The target is a transcription elongation factor GreA/GreB C-terminal domain-containing protein from Paenibacillus.

Target sequence: MSHSLRTVSLREELVQQLVYLDEHKFSILDRGTWESPAERAEVQAMIKRYQETVERILSGDNDALERSMVLVGSRVSLRIGQETLDEPYRIVIPGEAELDEFCISLWSPMGRGLILACPGETVTIQTPFGSDEVLILDNRYE

Starting minibinder sequence: MKEEIREIVEEIVEKSGFKPDINPKEVKLMLELVAKPEYKEILEEILEELENSPDRGSLRNQALRRAVRHILEAISQ

The predicted pose of the binder on its target:
Amino acid sequence: MSHSLRTVSLREELVQQLVYLDEHKFSILDRGTWESPAERAEVQAMIKRYQETVERILSGDNDALERSMVLVGSRVSLRIGQETLDEPYRIVIPGEAELDEFCISLWSPMGRGLILACPGETVTIQTPFGSDEVLILDNRYE
Amino acid sequence: MKEEIREIVEEIVEKSGFKPDINPKEVKLMLELVAKPEYKEILEEILEELENSPDRGSLRNQALRRAVRHILEAISQ
């Protein structure tokens, strides 16, 4: 069940994300604790690609939704290496709202690697613990 | 000692992927604090406890096990 119980929340959520990113993009990039100028540039490029994708969705281009691309707010089922996680995790932009144990920050290596990827895709995530291969088993927008 | 090492590993995992205020340089320094040969047996014990935990299938537990394995590998080099 992907969209049947939605009110106006998906479109409103996407609009709110664009407003938030447009308002806070430079603060996030300037105050972030990036290891290198290259990492900062990677995050900047990721934000830009995400905003462009959301803008296309809002303009009526449904390609990303039809491909089930991971968006902020997505609940993703993952296999990390050879181990499947017991629960789905939600991709979030951390705000002042509380994060629970089943959230993945967009700004984390995991979140940056998963955003805009599709189910069936394996992404390689660089973490302080080394490189992990993460398979997206499922993505739900709820 | 084991509790202290466990707390550091838990903090490393918490700061490395799930919280908005992650600091990669701080995580690297914390890894250096625990990646010591004298902690090898303690870290192996922690790994075994994580493997046998009811929450073995959670992202947190898997991240903790990956962190401990990474640390143990670093000690062996």

All structures and binding changes are computed rather than measured, and reflect a model's assessment of each variant's interface.

## Variant 1: L59A, H70Y

Both edits fall in the binder's fourth helix. L59 rests against target L85, Y89 and I104, with a backbone hydrogen bond to Y89, while H70 lies against target F129. With L59A and H70Y applied, binding is presumably much reduced. The model cannot place the variant reliably. Alanine may be too short to cover the hydrophobic patch beneath leucine, although this pair alone cannot separate the edits. The starting design remains the incumbent.

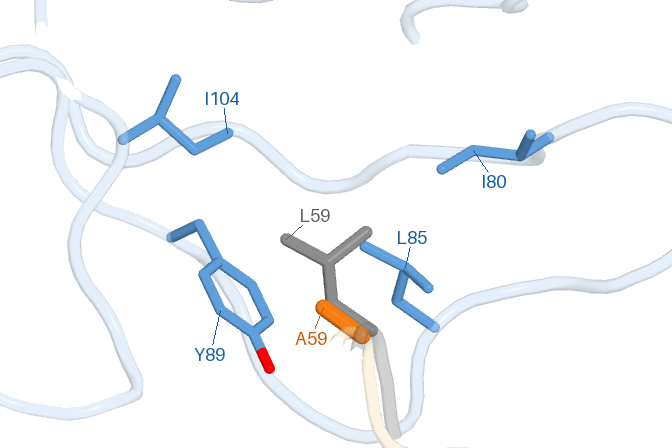
L59A near target L85, Y89 and I104, with the old side chain gray, the new one orange and target residues blue. Each close-up shows one of several predicted models, with close polar atoms joined by dashes; the description keeps to bonds found in a majority of the models.

## Variant 2: N23P, H70Y

Binder loop residue N23 grazes target T33, and H70 meets target F129. On a first assessment, the pair seems to help predicted binding, and it becomes the incumbent.

P23 makes no persistent contact, while Y70 stays against F129, where its larger ring may fit better. Binder Q62 gains contact with target I80, and binder R66 gains a hydrogen bond to the target S131 backbone. Binder P20 leaves target P94 and L99, and binder I22 loses its hydrogen bond to T33. Neither edit is isolated, but tolerance of Y70 here points to L59A as the liability in variant 1.

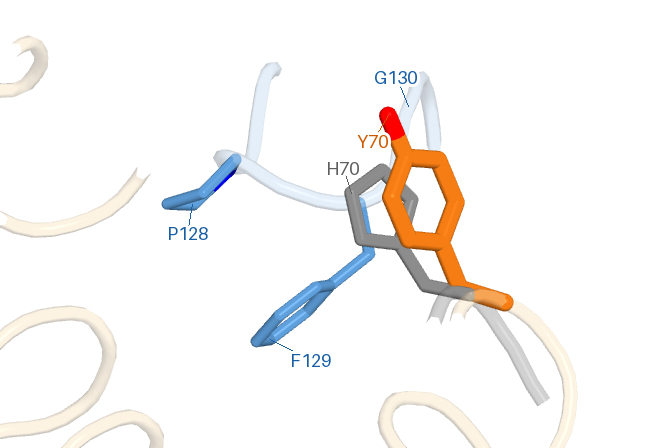
H70Y beside target P128, F129 and G130.

## Variant 3: I12M, Y70L

Binder I12, in the first helix, and Y70 both touch target F129. The double mutant should bind less avidly than the incumbent and is set aside. M12 and L70 still reach F129, and binder P23 now meets target T33, so the contacts do not explain the decline. Flexible methionine or nonaromatic leucine may simply fit the phenylalanine ring less well.

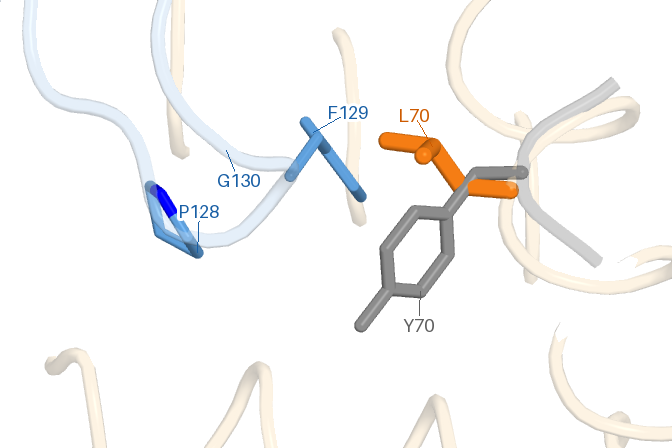
Y70L beside target P128, F129 and G130.

## Variant 4: G57D, A67I

Binder loop residue G57 forms a backbone-to-backbone hydrogen bond with target D86, and A67, in the fourth helix, sits against target F129. The pair is predicted to be strongly affinity-reducing and is dropped. No dependable binding position emerges. Aspartate could restrict the loop or repel D86, and branched isoleucine could crowd F129.

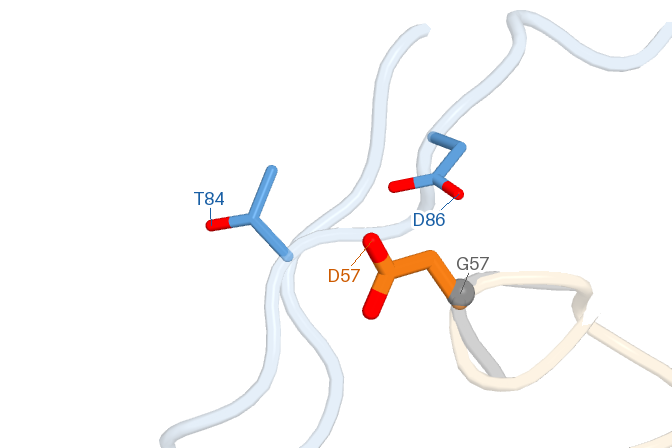
G57D near target T84 and D86, overlaid on the incumbent's pose.

## Variant 5: G57K, R66Y

Binder G57 pairs with the target D86 backbone. R66, in the fourth helix, lies against target D132, forms a salt bridge with it and hydrogen-bonds to the target S131 backbone. Against the incumbent, this variant likely loses by a wide margin on predicted binding and is not kept.

Its placement is uncertain, and tyrosine cannot supply the salt bridge. Since variants with either charge at position 57 fare poorly, glycine's small size or backbone freedom may matter, though both carry another edit.

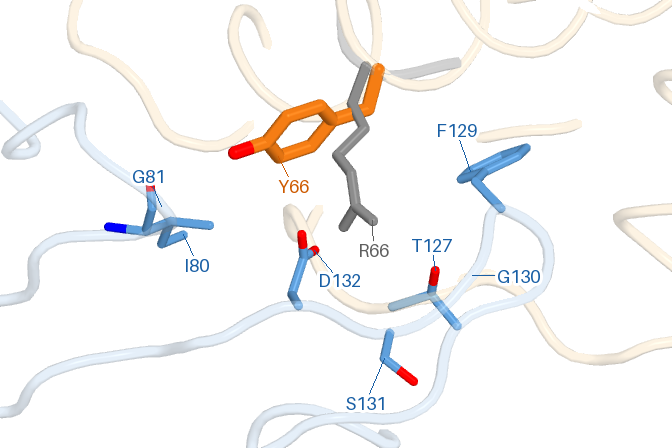
R66Y near target F129, S131 and D132, overlaid on the incumbent's pose.

## Variant 6: V27F, R66F

Binder V27, in the second helix, touches target P128, while R66 engages target S131 and D132. With both changed to phenylalanine, binding is presumably far weaker, and the incumbent stands. The model finds no convincing arrangement. F66 has neither arginine's charge nor its side-chain hydrogen bond donors, and F27 may be too bulky beside P128.

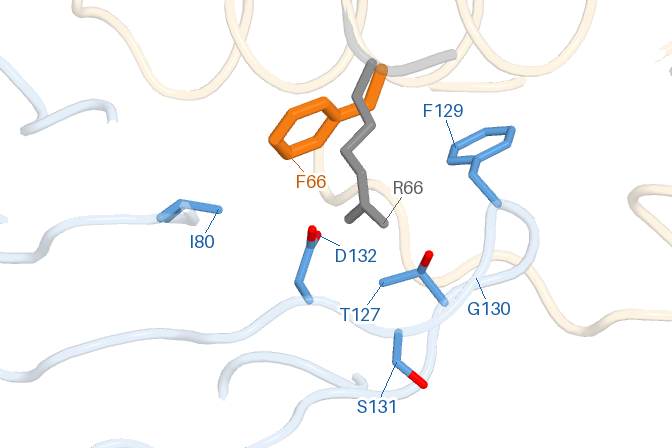
R66F near target F129, S131 and D132, overlaid on the incumbent's pose.

## Variant 7: L59Q, R66K

Binder L59 covers target L85, Y89 and I104, and R66 bridges to target D132 while bonding to S131. In the prediction, these edits seem to hurt binding severely, and neither is retained. The new contacts cannot be assigned with confidence. Glutamine would put a polar amide on a hydrophobic surface. Lysine keeps the charge but may not reach both partners as arginine's broad guanidinium group does.

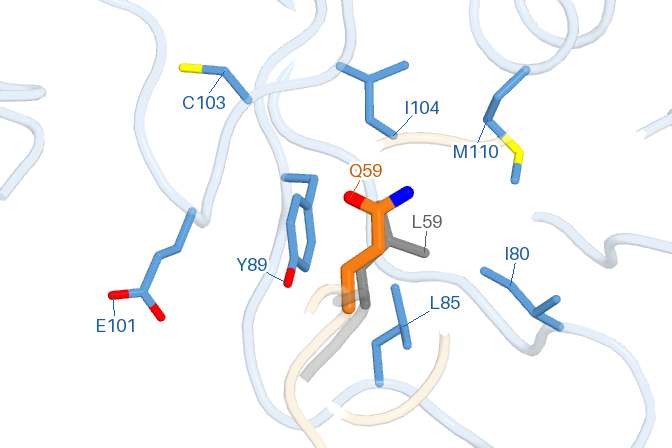
L59Q among target L85, Y89, I104 and M110.

## Variant 8: Q62M, R66S

Binder Q62, a helical turn before R66, touches target I80, and R66 holds target S131 and D132. This mutant is expected to bind less avidly than the incumbent, which stays in place. Its position on the target is unresolved. Methionine could suit I80, but serine is short and uncharged, so loss of the salt bridge is a plausible cause.

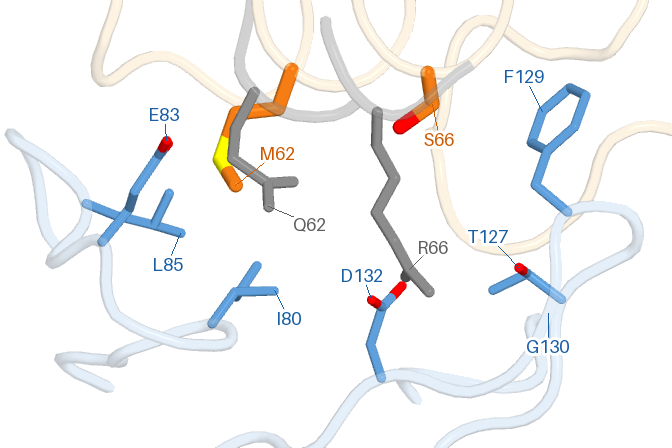
Q62M and R66S near target I80, E83, F129 and D132.

## Variant 9: L59F, Q62E

Binder L59 sits on target L85, Y89 and I104, with Q62 nearby against target I80. The computed effect of the pair is a large loss of affinity, and it is discarded. No reliable complex results. Phenylalanine preserves hydrophobicity but may have the wrong shape, while glutamate brings negative charge toward target E83 and D132.

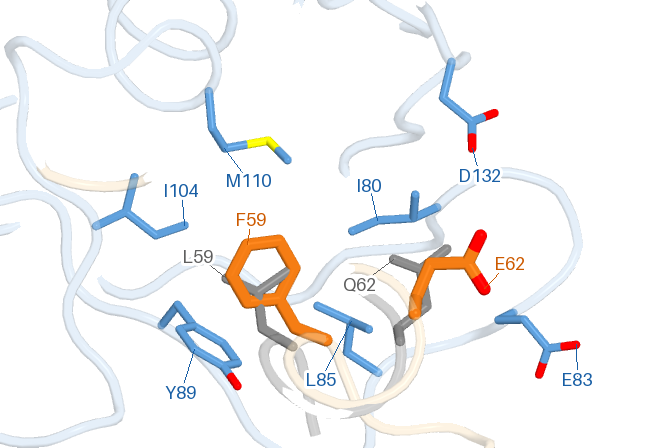
L59F and Q62E near target I80, E83, Y89, I104 and D132.

## Variant 10: F18W, R66M

Binder loop residue F18 only brushes target S105 and S108, whereas R66 bonds to target S131 and D132. The variant likely loses to the incumbent on modelled binding and goes no further. The model does not settle on a placement. Methionine offers a long side chain without arginine's polar end, again suggesting that those bonds matter, although tryptophan's bulk may contribute.

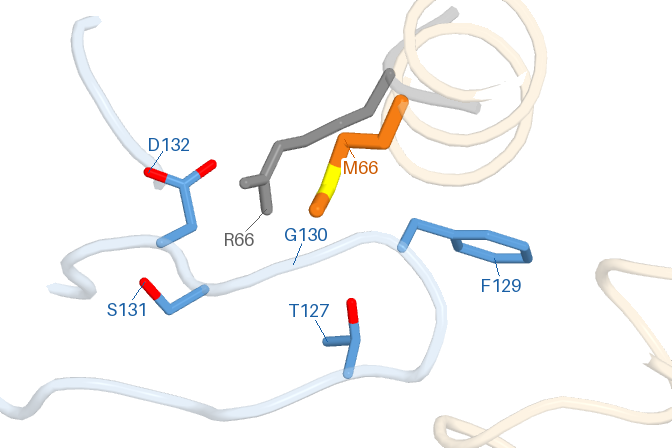
R66M near target F129, S131 and D132.

## Variant 11: P20G, S58P

In the incumbent, binder loop residue P20 touches target W107 and makes a backbone hydrogen bond to target T33. Binder S58, in the loop just before L59, lightly contacts target L85 and Y89. With P20G and S58P applied, binding is presumably reduced sharply, and the incumbent is unchanged.

The binding geometry is uncertain. Glycine loosens one loop while proline constrains the other, possibly disturbing the backbone bonds of neighboring G57 and L59.

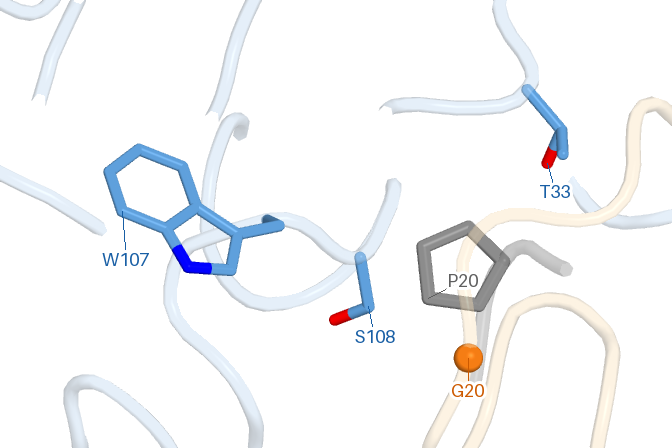
P20G near target T33, W107 and S108.

## Variant 12: L59G, R66H

Binder L59 occupies the patch formed by target L85, Y89 and I104, and R66 pairs with target S131 and D132. The edits appear to damage predicted binding greatly and are dropped. No trustworthy interface is found. Glycine removes the hydrophobic side chain and can destabilize a helix, while histidine is shorter than arginine and mostly neutral.

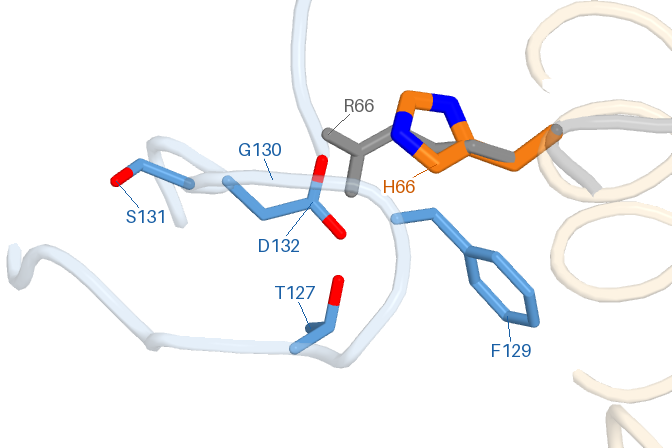
R66H near target F129, S131 and D132, overlaid on the incumbent's pose.

## Variant 13: G17V, E32K

Binder loop residue G17 skims target S108 and P109, and E32, in the second helix, has no lasting target contact. The mutant should bind far less avidly than the incumbent and is not adopted. It cannot be positioned reliably, and the sparse original contacts do not explain why. Valine may disfavor a turn that glycine allows, or the charge reversal may act indirectly.

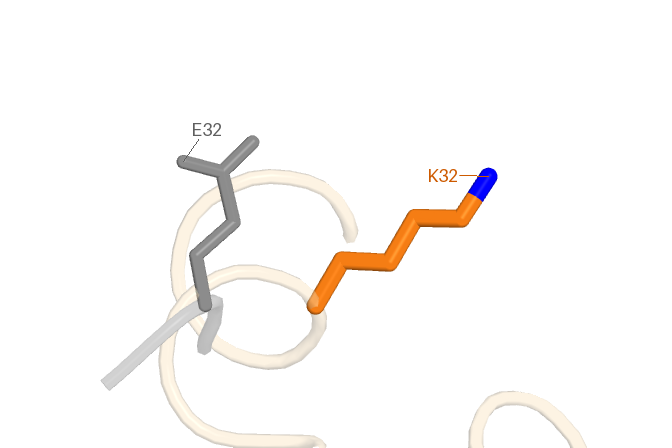
E32K overlaid on the incumbent's pose, with no target residue close enough to be drawn.

## Variant 14: I22T, L59Q

Binder loop residue I22 makes marginal contact with target T33, while L59 lies on target L85, Y89 and I104. The prediction classes the pair as strongly affinity-reducing, so the incumbent remains. The placement is again doubtful. L59Q now accompanies a large decline even with R66 intact, supporting a need for leucine's nonpolar surface, though I22T may share responsibility.

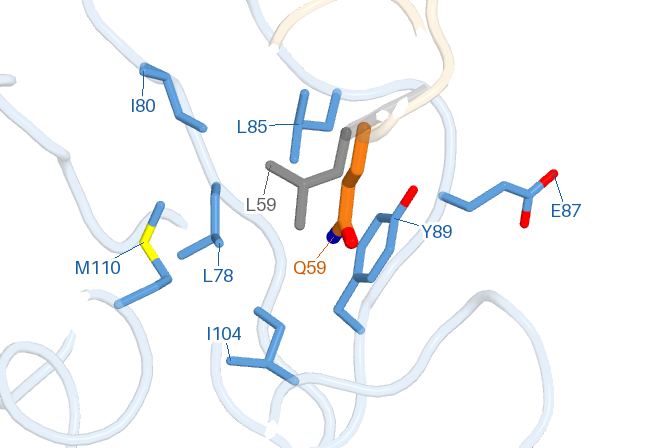
L59Q among target L85, Y89, I104 and M110, overlaid on the incumbent's pose.

## Variant 15: P20G, Q62Y

Binder P20 contacts target T33 and W107, and Q62 touches target I80. Against the incumbent, this pair likely wins on predicted binding, and both edits are carried forward.

G20 has no stable target contact. Y62 keeps I80, extends to target E83 and D132, and hydrogen-bonds to D132. Tyrosine plausibly suits this mixed surface by combining a nonpolar ring with a hydroxyl donor, although its contribution is not isolated. Tolerance of P20G here makes S58P the likelier problem in variant 11.

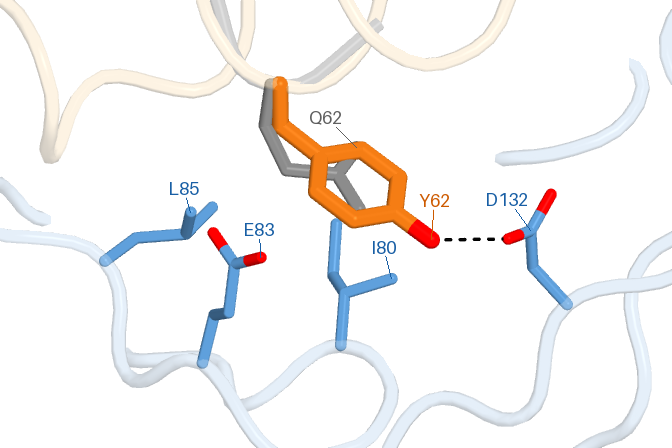
Q62Y among target I80, E83, L85 and D132.

## Variant 16: P23N, K28R

P23N restores the binder's original asparagine where proline grazes target T33. Binder K28, in the second helix, forms a salt bridge with target E35 in the starting design but has no consistent contact in the incumbent. With both edits applied, binding is presumably much enhanced, and the variant becomes the incumbent.

Neither N23 nor R28 holds a target contact, so direct interactions do not explain the gain. Instead, binder F18 now meets target I80 and I125, and binder K19 hydrogen-bonds to the target D100 backbone, while binder V13 leaves target F129. Removing proline may let the loop settle differently, but an effect of K28R cannot be excluded.

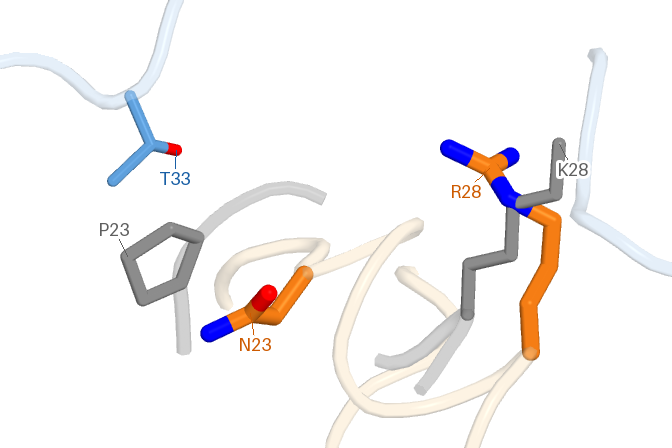
P23N and K28R with target T33.

## The final design

Variant 16 is the best overall. It differs from the start by P20G, K28R, Q62Y and H70Y, and has a confidently modelled interface with far better predicted binding.

Final sequence: MKEEIREIVEEIVEKSGFKGDINPKEVRLMLELVAKPEYKEILEEILEELENSPDRGSLRNYALRRAVRYILEAISQ

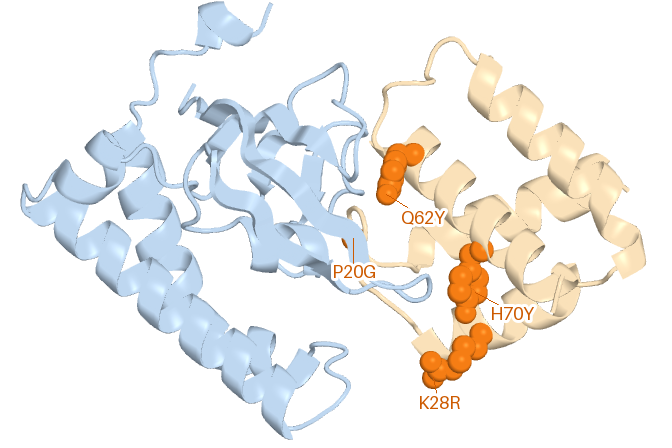
The whole final complex, with the target pale blue, the binder pale orange and side chains that differ from the start as orange spheres.

## What the predictions favor

The predictions favor leucine at binder position 59, against target L85, Y89, I104 and M110, and arginine at 66, bonded to target D132 and the F129 and S131 backbone. Every variant replacing either fares worse, although each carries a second edit. Tyrosine at binder position 62 suits target I80 and D132, while binder R56 and R65 supply positive charge to target E83.

Target F129 is the shared hydrophobic contact for binder I12, S16, F18, A67 and Y70. The favored arrangement keeps position 67 small and 70 aromatic, with binder V27 against target P128. In the binder loop spanning positions 17 to 23, F18 also reaches target I80 and I125, K19 bonds to target D100, E101 and S105, and I22 meets target T33, P109 and P128.

The predictions argue for keeping glycine at binder positions 17 and 57. They discourage proline at 58, a smaller, polar or aromatic residue at 59, negative charge at 62, and any tested substitute for arginine at 66, including lysine.